# Substitutions in a minibinder against an Acetobacteraceae DUF2384 protein

The starting design is an 84-residue helical minibinder that rests mainly through its second helix on the target, a DUF2384 domain-containing protein from Acetobacteraceae. All structures and effects are determined by computation, not by experiment.

Target sequence: MGHIQTTPPDIIRQGLPVTAANAAVEAGQISLAELDRLAIPRKTLAHRNTLGRLTAEQSDRLDRLLRMIGLAETTFGDARQAAIWLRRPTAALDGEAPLELLDTDVGCRMVENLLGRIAHGIAA

Starting binder sequence: SFDEAYNYVKKELKKANIKKDDDVIEFYAFPVYLAAEGLGSDNALKSLLKRAPPKTQKALKKIIKDYAKKHGQNYDLEEILKSQ

Backbone model:
């Protein structure tokens, strides 16, 4: 069960609350700076802090980003080492850190494929 | 350094006649490197070892023990593997 969270399309279309993004930052899963680069502009987070909701597009990007971070955590079996792996440049991704590819669907697919190859190679 | 750990893991797996792609070797090198720095995670070491085939697991146990000890760290990998 690699990817277990399912956010219904209607929830994405309505927009996730800004507090969902803030919760991920408070949990140490991602920094505000990283979130700004990859999913949600910092202005949006700072400006909309009480009853704010993300746009559908921002919600989709945030949901995808958090799912990908979770997949790495499952693959490593440890959140801390996954976090380090996500942030180190790797030759397998042409010198990019895996986290920096998570701003596009293509980048997410590349990282997902790499994690799958690693998981298979570990077992083989 | 991480490069040191990577090269060590690659060399030792080659000696054991274990073929792994470079991205898998890099993946192994993270827990090995962190263990040597005193930042090792029991959960990450257990997860890596339990998912590896027996020949690879045996080699990785030796690699982790030898490399971490070289850097002043000791891990009881048998105790780590016994914890559920």
């Amino acid at each position: 069960m690699g990817h277990i969270q399912t956010t219904p399309p209607d929830i994405i279309r309505q927009g996730l609350p800004v507090t969902a993004a803030n919760a991920a930052v408070e949990a140490g899963q991602i920094s505000l700076a990283e979130l700004d680069r990859l999913a949600i502009p910092r202005k949006t987070l700072a400006h909309r802090n009480t009853l704010g909701r993300l746009t559908a597009e921002q919600s989709d990007r945030l949901d995808r980003l958090l799912r990908m971070i979770g997949l790495a955590e499952t693959t490593f079996g440890d959140a801390r080492q996954a976090a380090i792996w996500l942030r180190r440049p790797t030759a397998a991704l042409d010198g990019e850190a895996p986290l920096e590819l998570l701003d596009t669907d293509v980048g997410c697919r590349m990282v997902e494929n790499l994690l799958g190859r690693i998981a298979h190679g570990i077992a083989a | 350094s991480f490069d040191e750990a990577y090269n060590y893991v690659k060399k030792e797996l080659k000696k054991a006649n274990i073929k792994k792609d470079d991205d898998v070797i890099e993946f192994y090198a993270f827990p090995v490197y962190l263990a040597a720095e005193g930042l090792g995670s029991d959960n990450a070491l257990k997860s890596l070892l339990k998912r590896a085939p027996p020949k690879t697991q045996k080699a990785l146990k030796k690699i982790i023990k030898d490399y971490a000890k070289k850097h002043g760290q000791n891990y009881d990998l048998e105790e780590i593997l016994k914890s559920q």

Target residues are labelled as such throughout, and all others belong to the binder. On helix 2, Phe27 and Phe30 cover a largely hydrophobic patch that includes target Phe76, Ile84, Trp85, Ile118 and Ile122, while Asp23 forms a salt bridge with target Arg117. Arg51 on helix 3 and Pro53 in the following loop lie against the target's C-terminal end.

## Asp21Ala and Leu34Glu

The Asp21Ala/Leu34Glu form of the binder is predicted to grip the target more tightly than the start, and it becomes the working design. On helix 2, Leu34 rests against target Gln81 and Ile84, whereas Glu34 forms a salt bridge with target Arg80. The pose shifts, and Glu26 gains a hydrogen bond to target Trp85 as Lys20 loses one to target Gly121. Loop position 21 has no stable contact in either form, so the charge pair is the likelier cause, although neither substitution is tested alone.

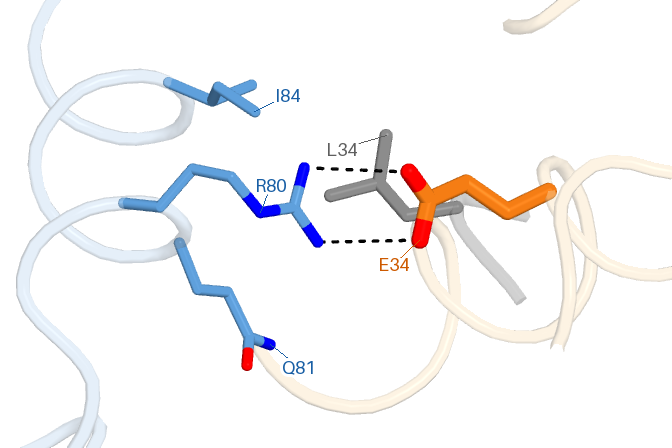
Leu34Glu is shown with the old side chain in gray, the new one in orange, and target Arg80, Gln81 and Ile84 in blue. Here and below, any dashes link polar atoms that lie close in one sampled model; the text follows the consensus of the predictions, so the two can differ.

## Pro53Leu

Pro53Leu is evaluated for its effect on binding, and the prediction is strongly unfavorable. Pro53 sits against target Ala124, and the leucine variant cannot be placed reliably on the target. Proline restricts the backbone and may hold this loop in a shape that fits.

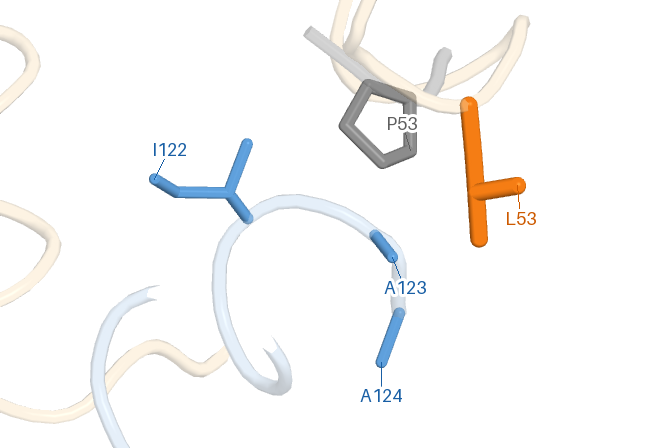
Pro53Leu is shown with target Ile122, Ala123 and Ala124.

## Phe2Tyr

Introduced into the binder, Phe2Tyr gives a predicted affinity that is compromised. Phe2 on helix 1 leans on target Arg88, while Tyr2 keeps no lasting contact. The binder shifts, gaining some contacts but losing others, including the bond from Glu26 to target Trp85. The added hydroxyl may be hard to accommodate where the plain ring sits.

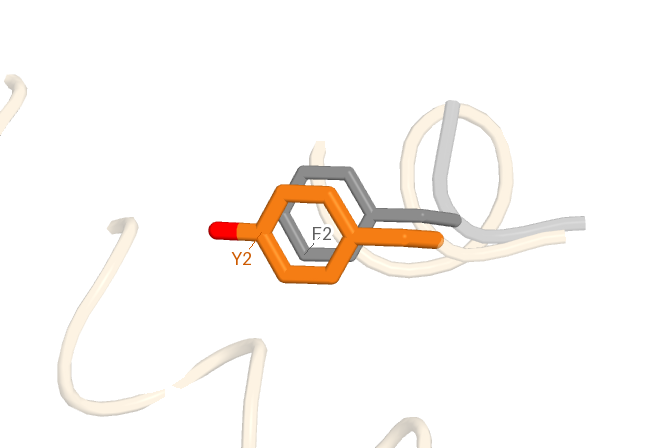
Phe2Tyr is shown with the old binder laid onto the new pose and no target residue near enough to draw.

## Asp23Gln and Val24Tyr

The Asp23Gln/Val24Tyr variant's affinity is estimated to be far lower than that of the working design. On helix 2, Asp23 pairs with target Arg117, and Val24 fits against target Gly121 and Ile122. The variant finds no dependable pose, which could reflect the lost charge, a bulky ring in a close-fitting site, or both.

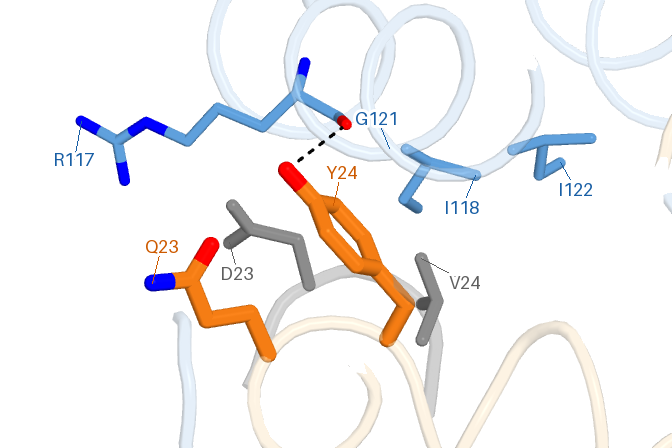
Asp23Gln and Val24Tyr are shown with target Arg117, Ile118, Gly121 and Ile122.

## Arg51Gly

The Arg51Gly form is expected to grip the target far less tightly. Arg51 only grazes target Phe76 in the working design, too little to explain why the variant's placement becomes uncertain. Glycine may weaken helix 3, or the arginine may contribute more than this contact suggests.

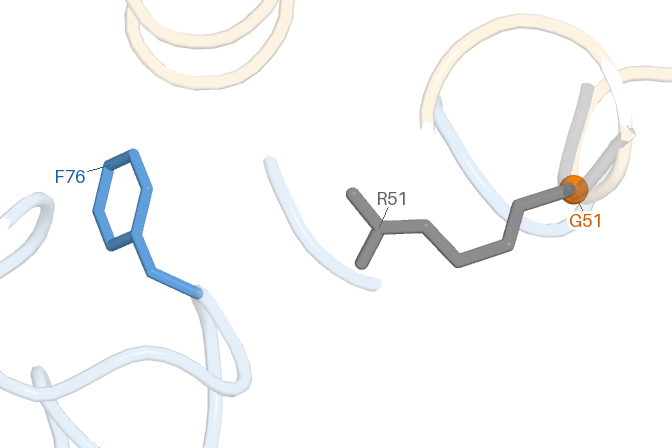
Arg51Gly is laid onto the earlier pose beside target Phe76.

## Glu26Pro, Phe30Pro and Glu34Asn

Glu26Pro, Phe30Pro and Glu34Asn are evaluated together, and the predicted effect on binding is strongly unfavorable. Glu26 hydrogen-bonds to target Trp85 and Thr90, Phe30 touches target Ile84, and Glu34 pairs with target Arg80. No reliable complex emerges once they are replaced. Besides removing those side chains, the design puts two prolines into helix 2, where they probably disrupt the backbone hydrogen bonds.

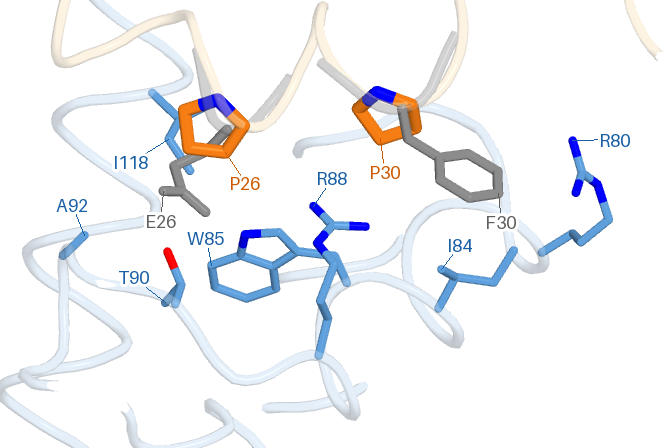
Glu26Pro and Phe30Pro are laid onto the earlier pose near target Arg80, Ile84, Trp85 and Thr90.

## Phe2Ala, Val24Lys and Phe27Met

Introduced together, Phe2Ala, Val24Lys and Phe27Met severely compromise the predicted affinity. The design removes the ring of Phe2 from target Arg88 and that of Phe27 from target Phe76 and Ile122. It also puts a charge where Val24 meets target Gly121 and Ile122. Any of these could account for the lack of a settled pose.

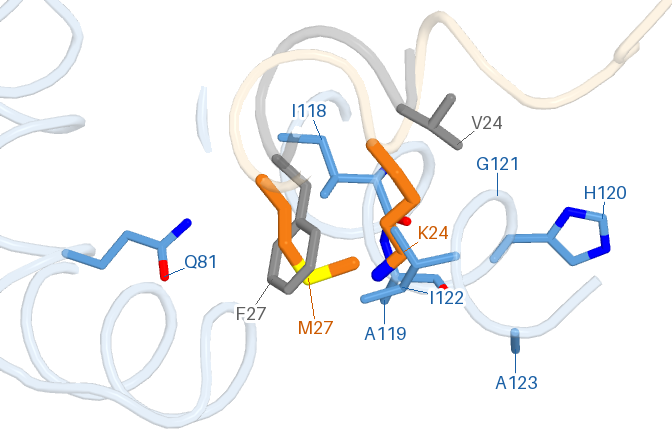
Val24Lys and Phe27Met are laid onto the earlier pose near target Gln81, Ile118, Gly121 and Ile122.

## Phe27Leu and Tyr28Lys

The Phe27Leu/Tyr28Lys variant's affinity is estimated to be far below that of the working design. Both original rings on helix 2 lie against target Ile122, and Phe27 also reaches target Phe76. The variant has no well-defined position, perhaps because a smaller leucine and a charged lysine cover this nonpolar surface poorly.

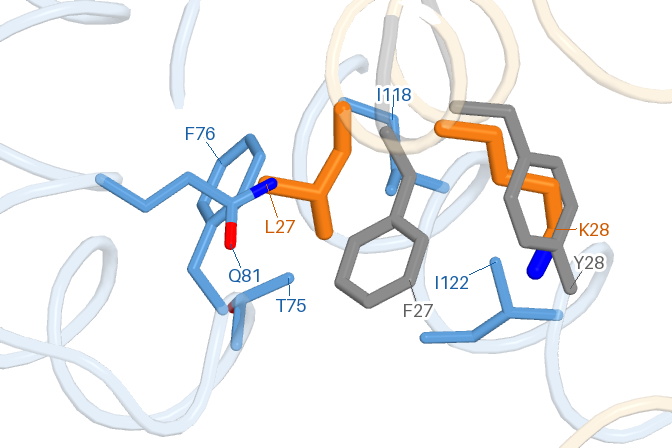
Phe27Leu and Tyr28Lys are laid onto the earlier pose near target Phe76, Ile118 and Ile122.

## Val24Leu

The Val24Leu form is predicted to hold the target much less tightly. Val24 sits against target Gly121 and Ile122, and with leucine the binder no longer docks convincingly. Both side chains are hydrophobic, which points to size or shape. Glycine has no side chain, so the helices can approach closely and may leave no room for a longer residue.

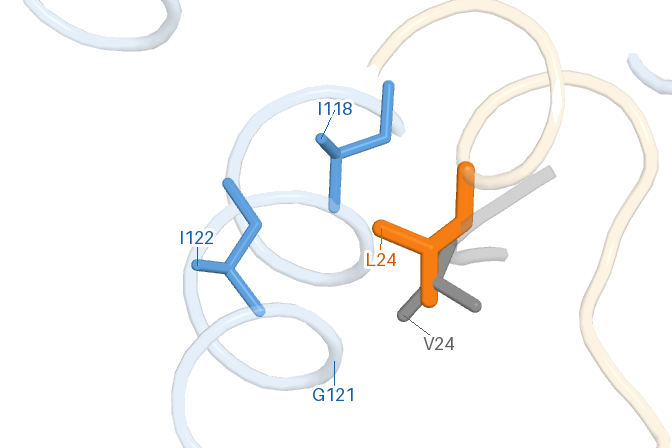
Val24Leu is shown with target Ile118, Gly121 and Ile122.

## Glu26Ser and Arg51Phe

Glu26Ser and Arg51Phe are assessed jointly for binding, and the computed call is strongly unfavorable. Serine is probably too short to keep the bonds from Glu26 to target Trp85 and Thr90, while phenylalanine removes the charge of Arg51 near target Phe76. The variant yields no trustworthy pose, and the two effects cannot be separated.

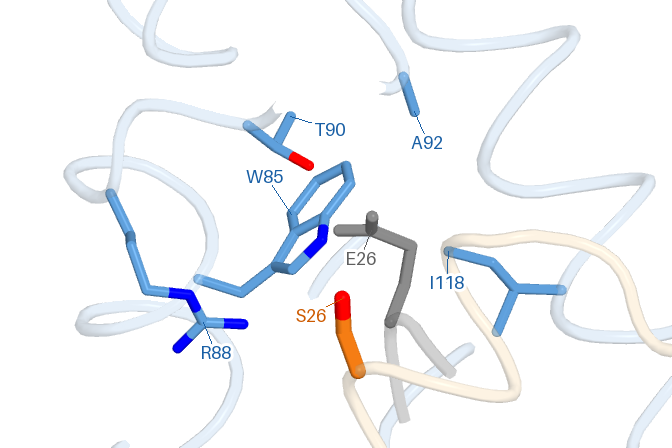
Glu26Ser is laid onto the earlier pose near target Trp85, Arg88, Thr90 and Ile118.

## Phe27Asn, Tyr28Arg and Phe30His

Introduced into helix 2, Phe27Asn, Tyr28Arg and Phe30His give a modelled affinity that is greatly reduced. Between them, the original aromatic residues cover target Phe76, Ile84 and Ile122. Polar replacements are costly to bury against such side chains, which plausibly explains why the variant has no clear placement.

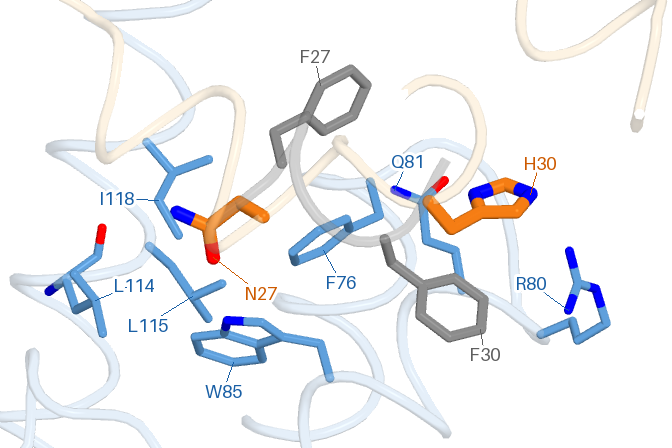
Phe27Asn and Phe30His are laid onto the earlier pose near target Phe76, Gln81, Trp85 and Ile118.

## Lys70Met

The Lys70Met variant's affinity is estimated to be higher than that of the working design, and the substitution is carried forward. Position 70 lies on helix 4, where neither lysine nor methionine makes a stable contact with the target. The contacts do not explain the gain.

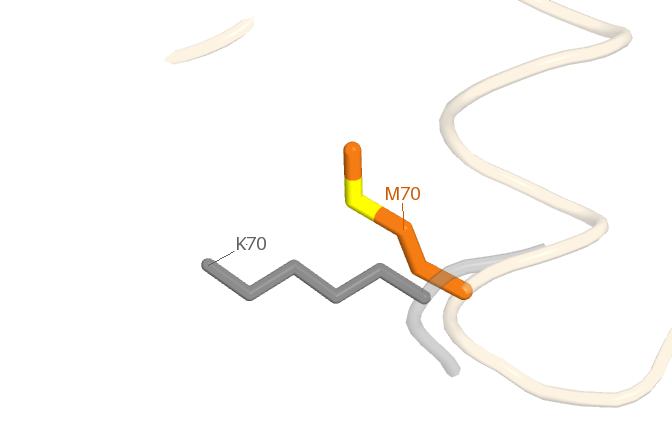
Lys70Met is shown with no target residue near enough to draw.

## Ser47Asn and Arg51Lys

The Ser47Asn/Arg51Lys form is predicted to grip the target far less tightly. In the current working design, Arg51 hydrogen-bonds to the backbone of target Phe76. Lys51 makes no lasting contact, nor does either residue at position 47 on the same helix. A new backbone hydrogen bond from Phe27 to target Gln81 does not compensate. Lysine keeps the charge but may lack the reach and bonding geometry of arginine.

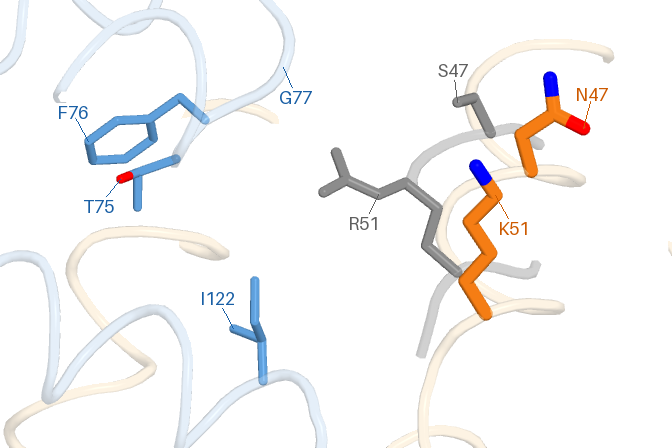
Ser47Asn and Arg51Lys are shown with target Thr75, Phe76, Gly77 and Ile122.

## Pro31Gln, Leu39Glu and Gly40Val

Pro31Gln, Leu39Glu and Gly40Val are evaluated together, and the predicted effect on binding is favorable, so all three enter the working design. Pro31 on helix 2 only brushes target Gln81, whereas Gln31 lies against target Phe76. Loop positions 39 and 40 previously had no stable contact. Glu39 now engages target Arg80 through a salt bridge and a backbone hydrogen bond, and Val40 rests on target Gln81.

The pose shifts, bringing Lys20 and Glu26 into hydrogen bonds with the backbone of target Gly121 and Ala91, respectively. The wider interface plausibly explains the gain, but no single substitution can be credited.

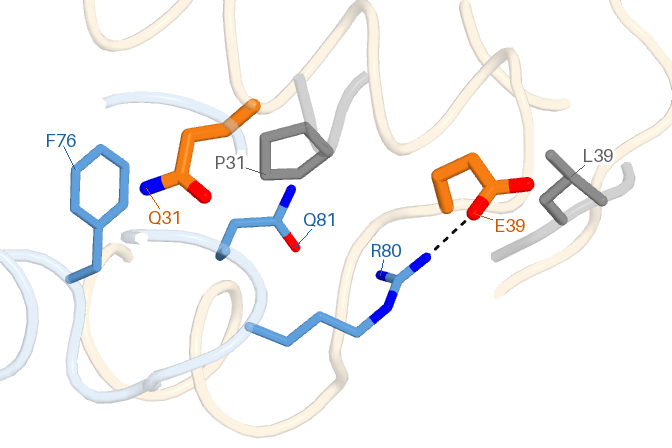
Pro31Gln and Leu39Glu are shown with target Phe76, Arg80 and Gln81.

## Lys20Phe, Phe30Met and Pro53Val

Introduced together, Lys20Phe, Phe30Met and Pro53Val give an expected affinity that is severely compromised. Phenylalanine cannot replace the bond from loop residue Lys20 to target Gly121. Methionine lacks the flat ring that Phe30 sets among target Phe76, Gln81, Ile84, Trp85 and Arg88, and valine may loosen the loop at target Ala123 and Ala124. With no reliable pose for the variant, the main cause remains open.

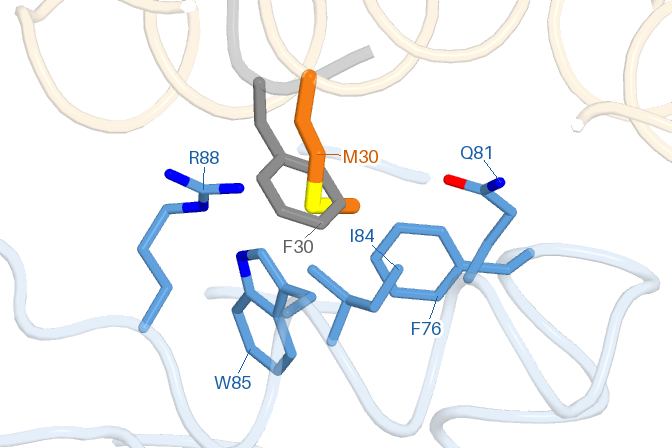
Phe30Met is shown with target Phe76, Gln81, Ile84, Trp85 and Arg88.

## Leu48Tyr and Arg51Tyr

The Leu48Tyr/Arg51Tyr variant's affinity is estimated to be far lower than that of the working design. On helix 3, Tyr48 keeps the leucine's contact with target Ile122. Arg51 bonds to the backbone of target Thr75 and lies along target Ile122, whereas Tyr51 merely skims target Ile122 and Ala123. Contacts elsewhere rearrange, and Glu34 and Val40 lose interactions with target Gln81. The result fits a need for arginine at 51, though the bulk of Tyr48 may contribute.

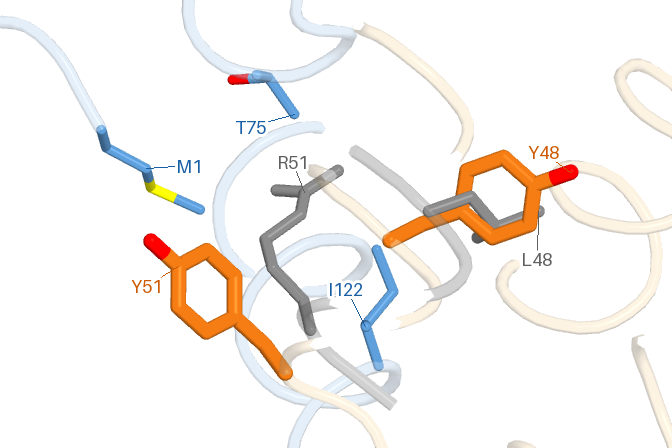
Leu48Tyr and Arg51Tyr are shown with target Met1, Thr75 and Ile122.

## Ser47Asn

The Ser47Asn form is predicted to grip the target about as tightly as the working design, and it is not retained. Ser47 lightly touches target Thr75, Phe76 and Gly77. Asn47 sits more closely and bonds to the backbone of the first two, perhaps only replacing bonds to water. This tolerance suggests that Arg51Lys drove the loss in the earlier pair, although the working design has since changed.

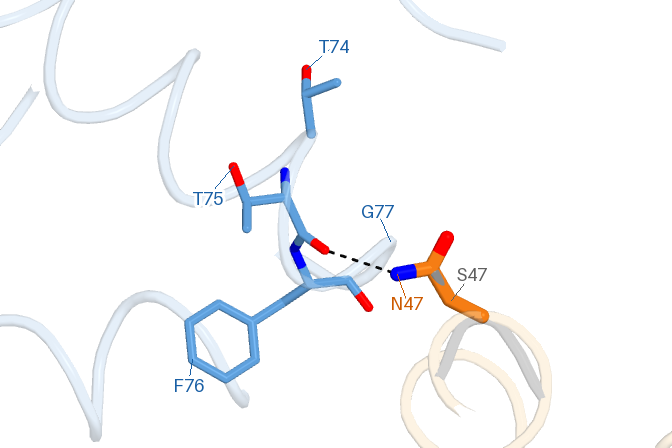
Ser47Asn is shown with target Thr74, Thr75, Phe76 and Gly77.

## Ala44Ser

Ala44Ser is evaluated for its effect on binding, and the computed call is neutral, so alanine stays. Either residue at this helix 3 position rests against target Gln81, and the variant adds a contact between Phe27 and target Thr75. This polar edge appears to accept a small side chain with or without a hydroxyl.

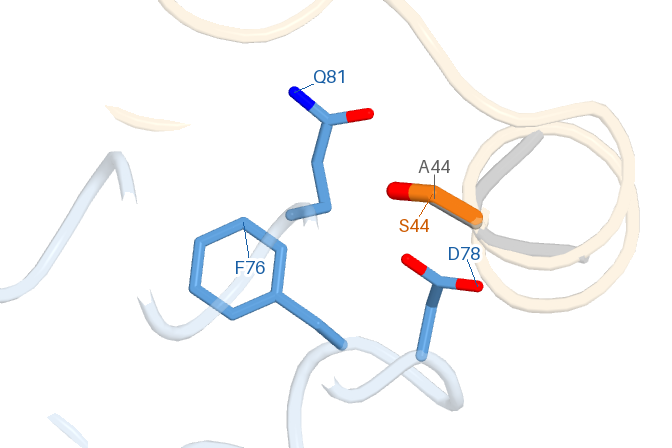
Ala44Ser is shown with target Phe76, Asp78 and Gln81.

## Glu26His

Introduced into the binder, Glu26His lowers the predicted affinity. Glu26 lies against target Thr90 and Ala91 and hydrogen-bonds to the backbone of target Ala91 and Ala92. His26 holds no stable contact, and Ser41 loses its backbone bond to target Gln81. A carboxylate probably suits this target loop because it can accept bonds from neighboring backbone amides at once.

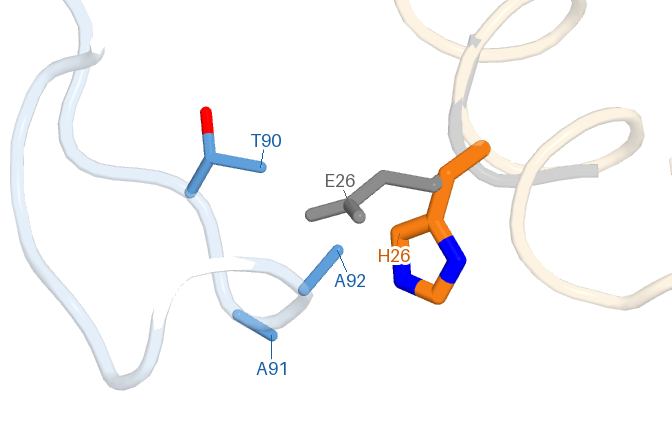
Glu26His is shown with target Thr90, Ala91 and Ala92.

## The final design and what the predictions favor

The best design carries Asp21Ala, Pro31Gln, Leu34Glu, Leu39Glu, Gly40Val and Lys70Met. It is predicted to bind far better than the start, and its interface is modelled with confidence.

Final binder sequence: SFDEAYNYVKKELKKANIKKADDVIEFYAFQVYEAAEGEVSDNALKSLLKRAPPKTQKALKKIIKDYAKMHGQNYDLEEILKSQ

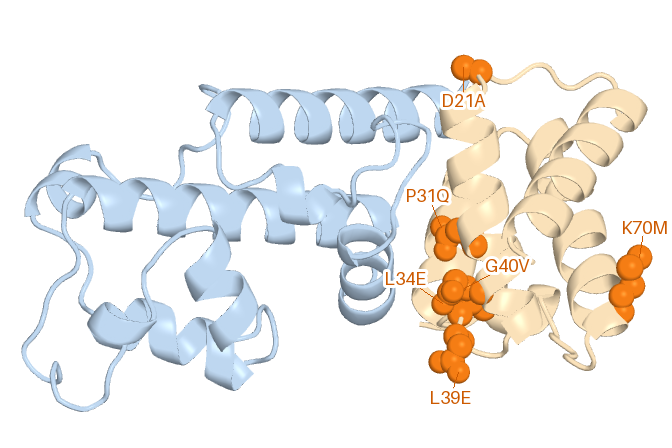
The final complex is shown with the target in pale blue, the binder in pale orange and the side chains that differ from the start as orange spheres.

The predictions favor an aromatic center on helix 2, with Phe27 and Phe30 covering the hydrophobic patch around target Phe76, although these rings are only changed in combination. Single substitutions support a compact valine at 24 against target Gly121, glutamate at 26 for the backbone of target Ala91 and Ala92, and arginine at 51 for the backbone around target Thr75. They also support Phe2 against target Arg88 and Pro53 at the target's C terminus.

At the rim, the favored combinations place glutamate near target Arg80 and Gln81. In the final design Glu39 holds the salt bridge, Glu34 and Val40 meet target Gln81, and Gln31 touches target Phe76. Asp23 keeps its pairing with target Arg117. Positions 44 and 47 tolerate the modest polar changes tried, and Met70 is favored for reasons the interface does not show.

The predictions argue against longer side chains at 24, replacing Glu26 or Arg51, and designs that make the aromatic center polar or add prolines to helix 2.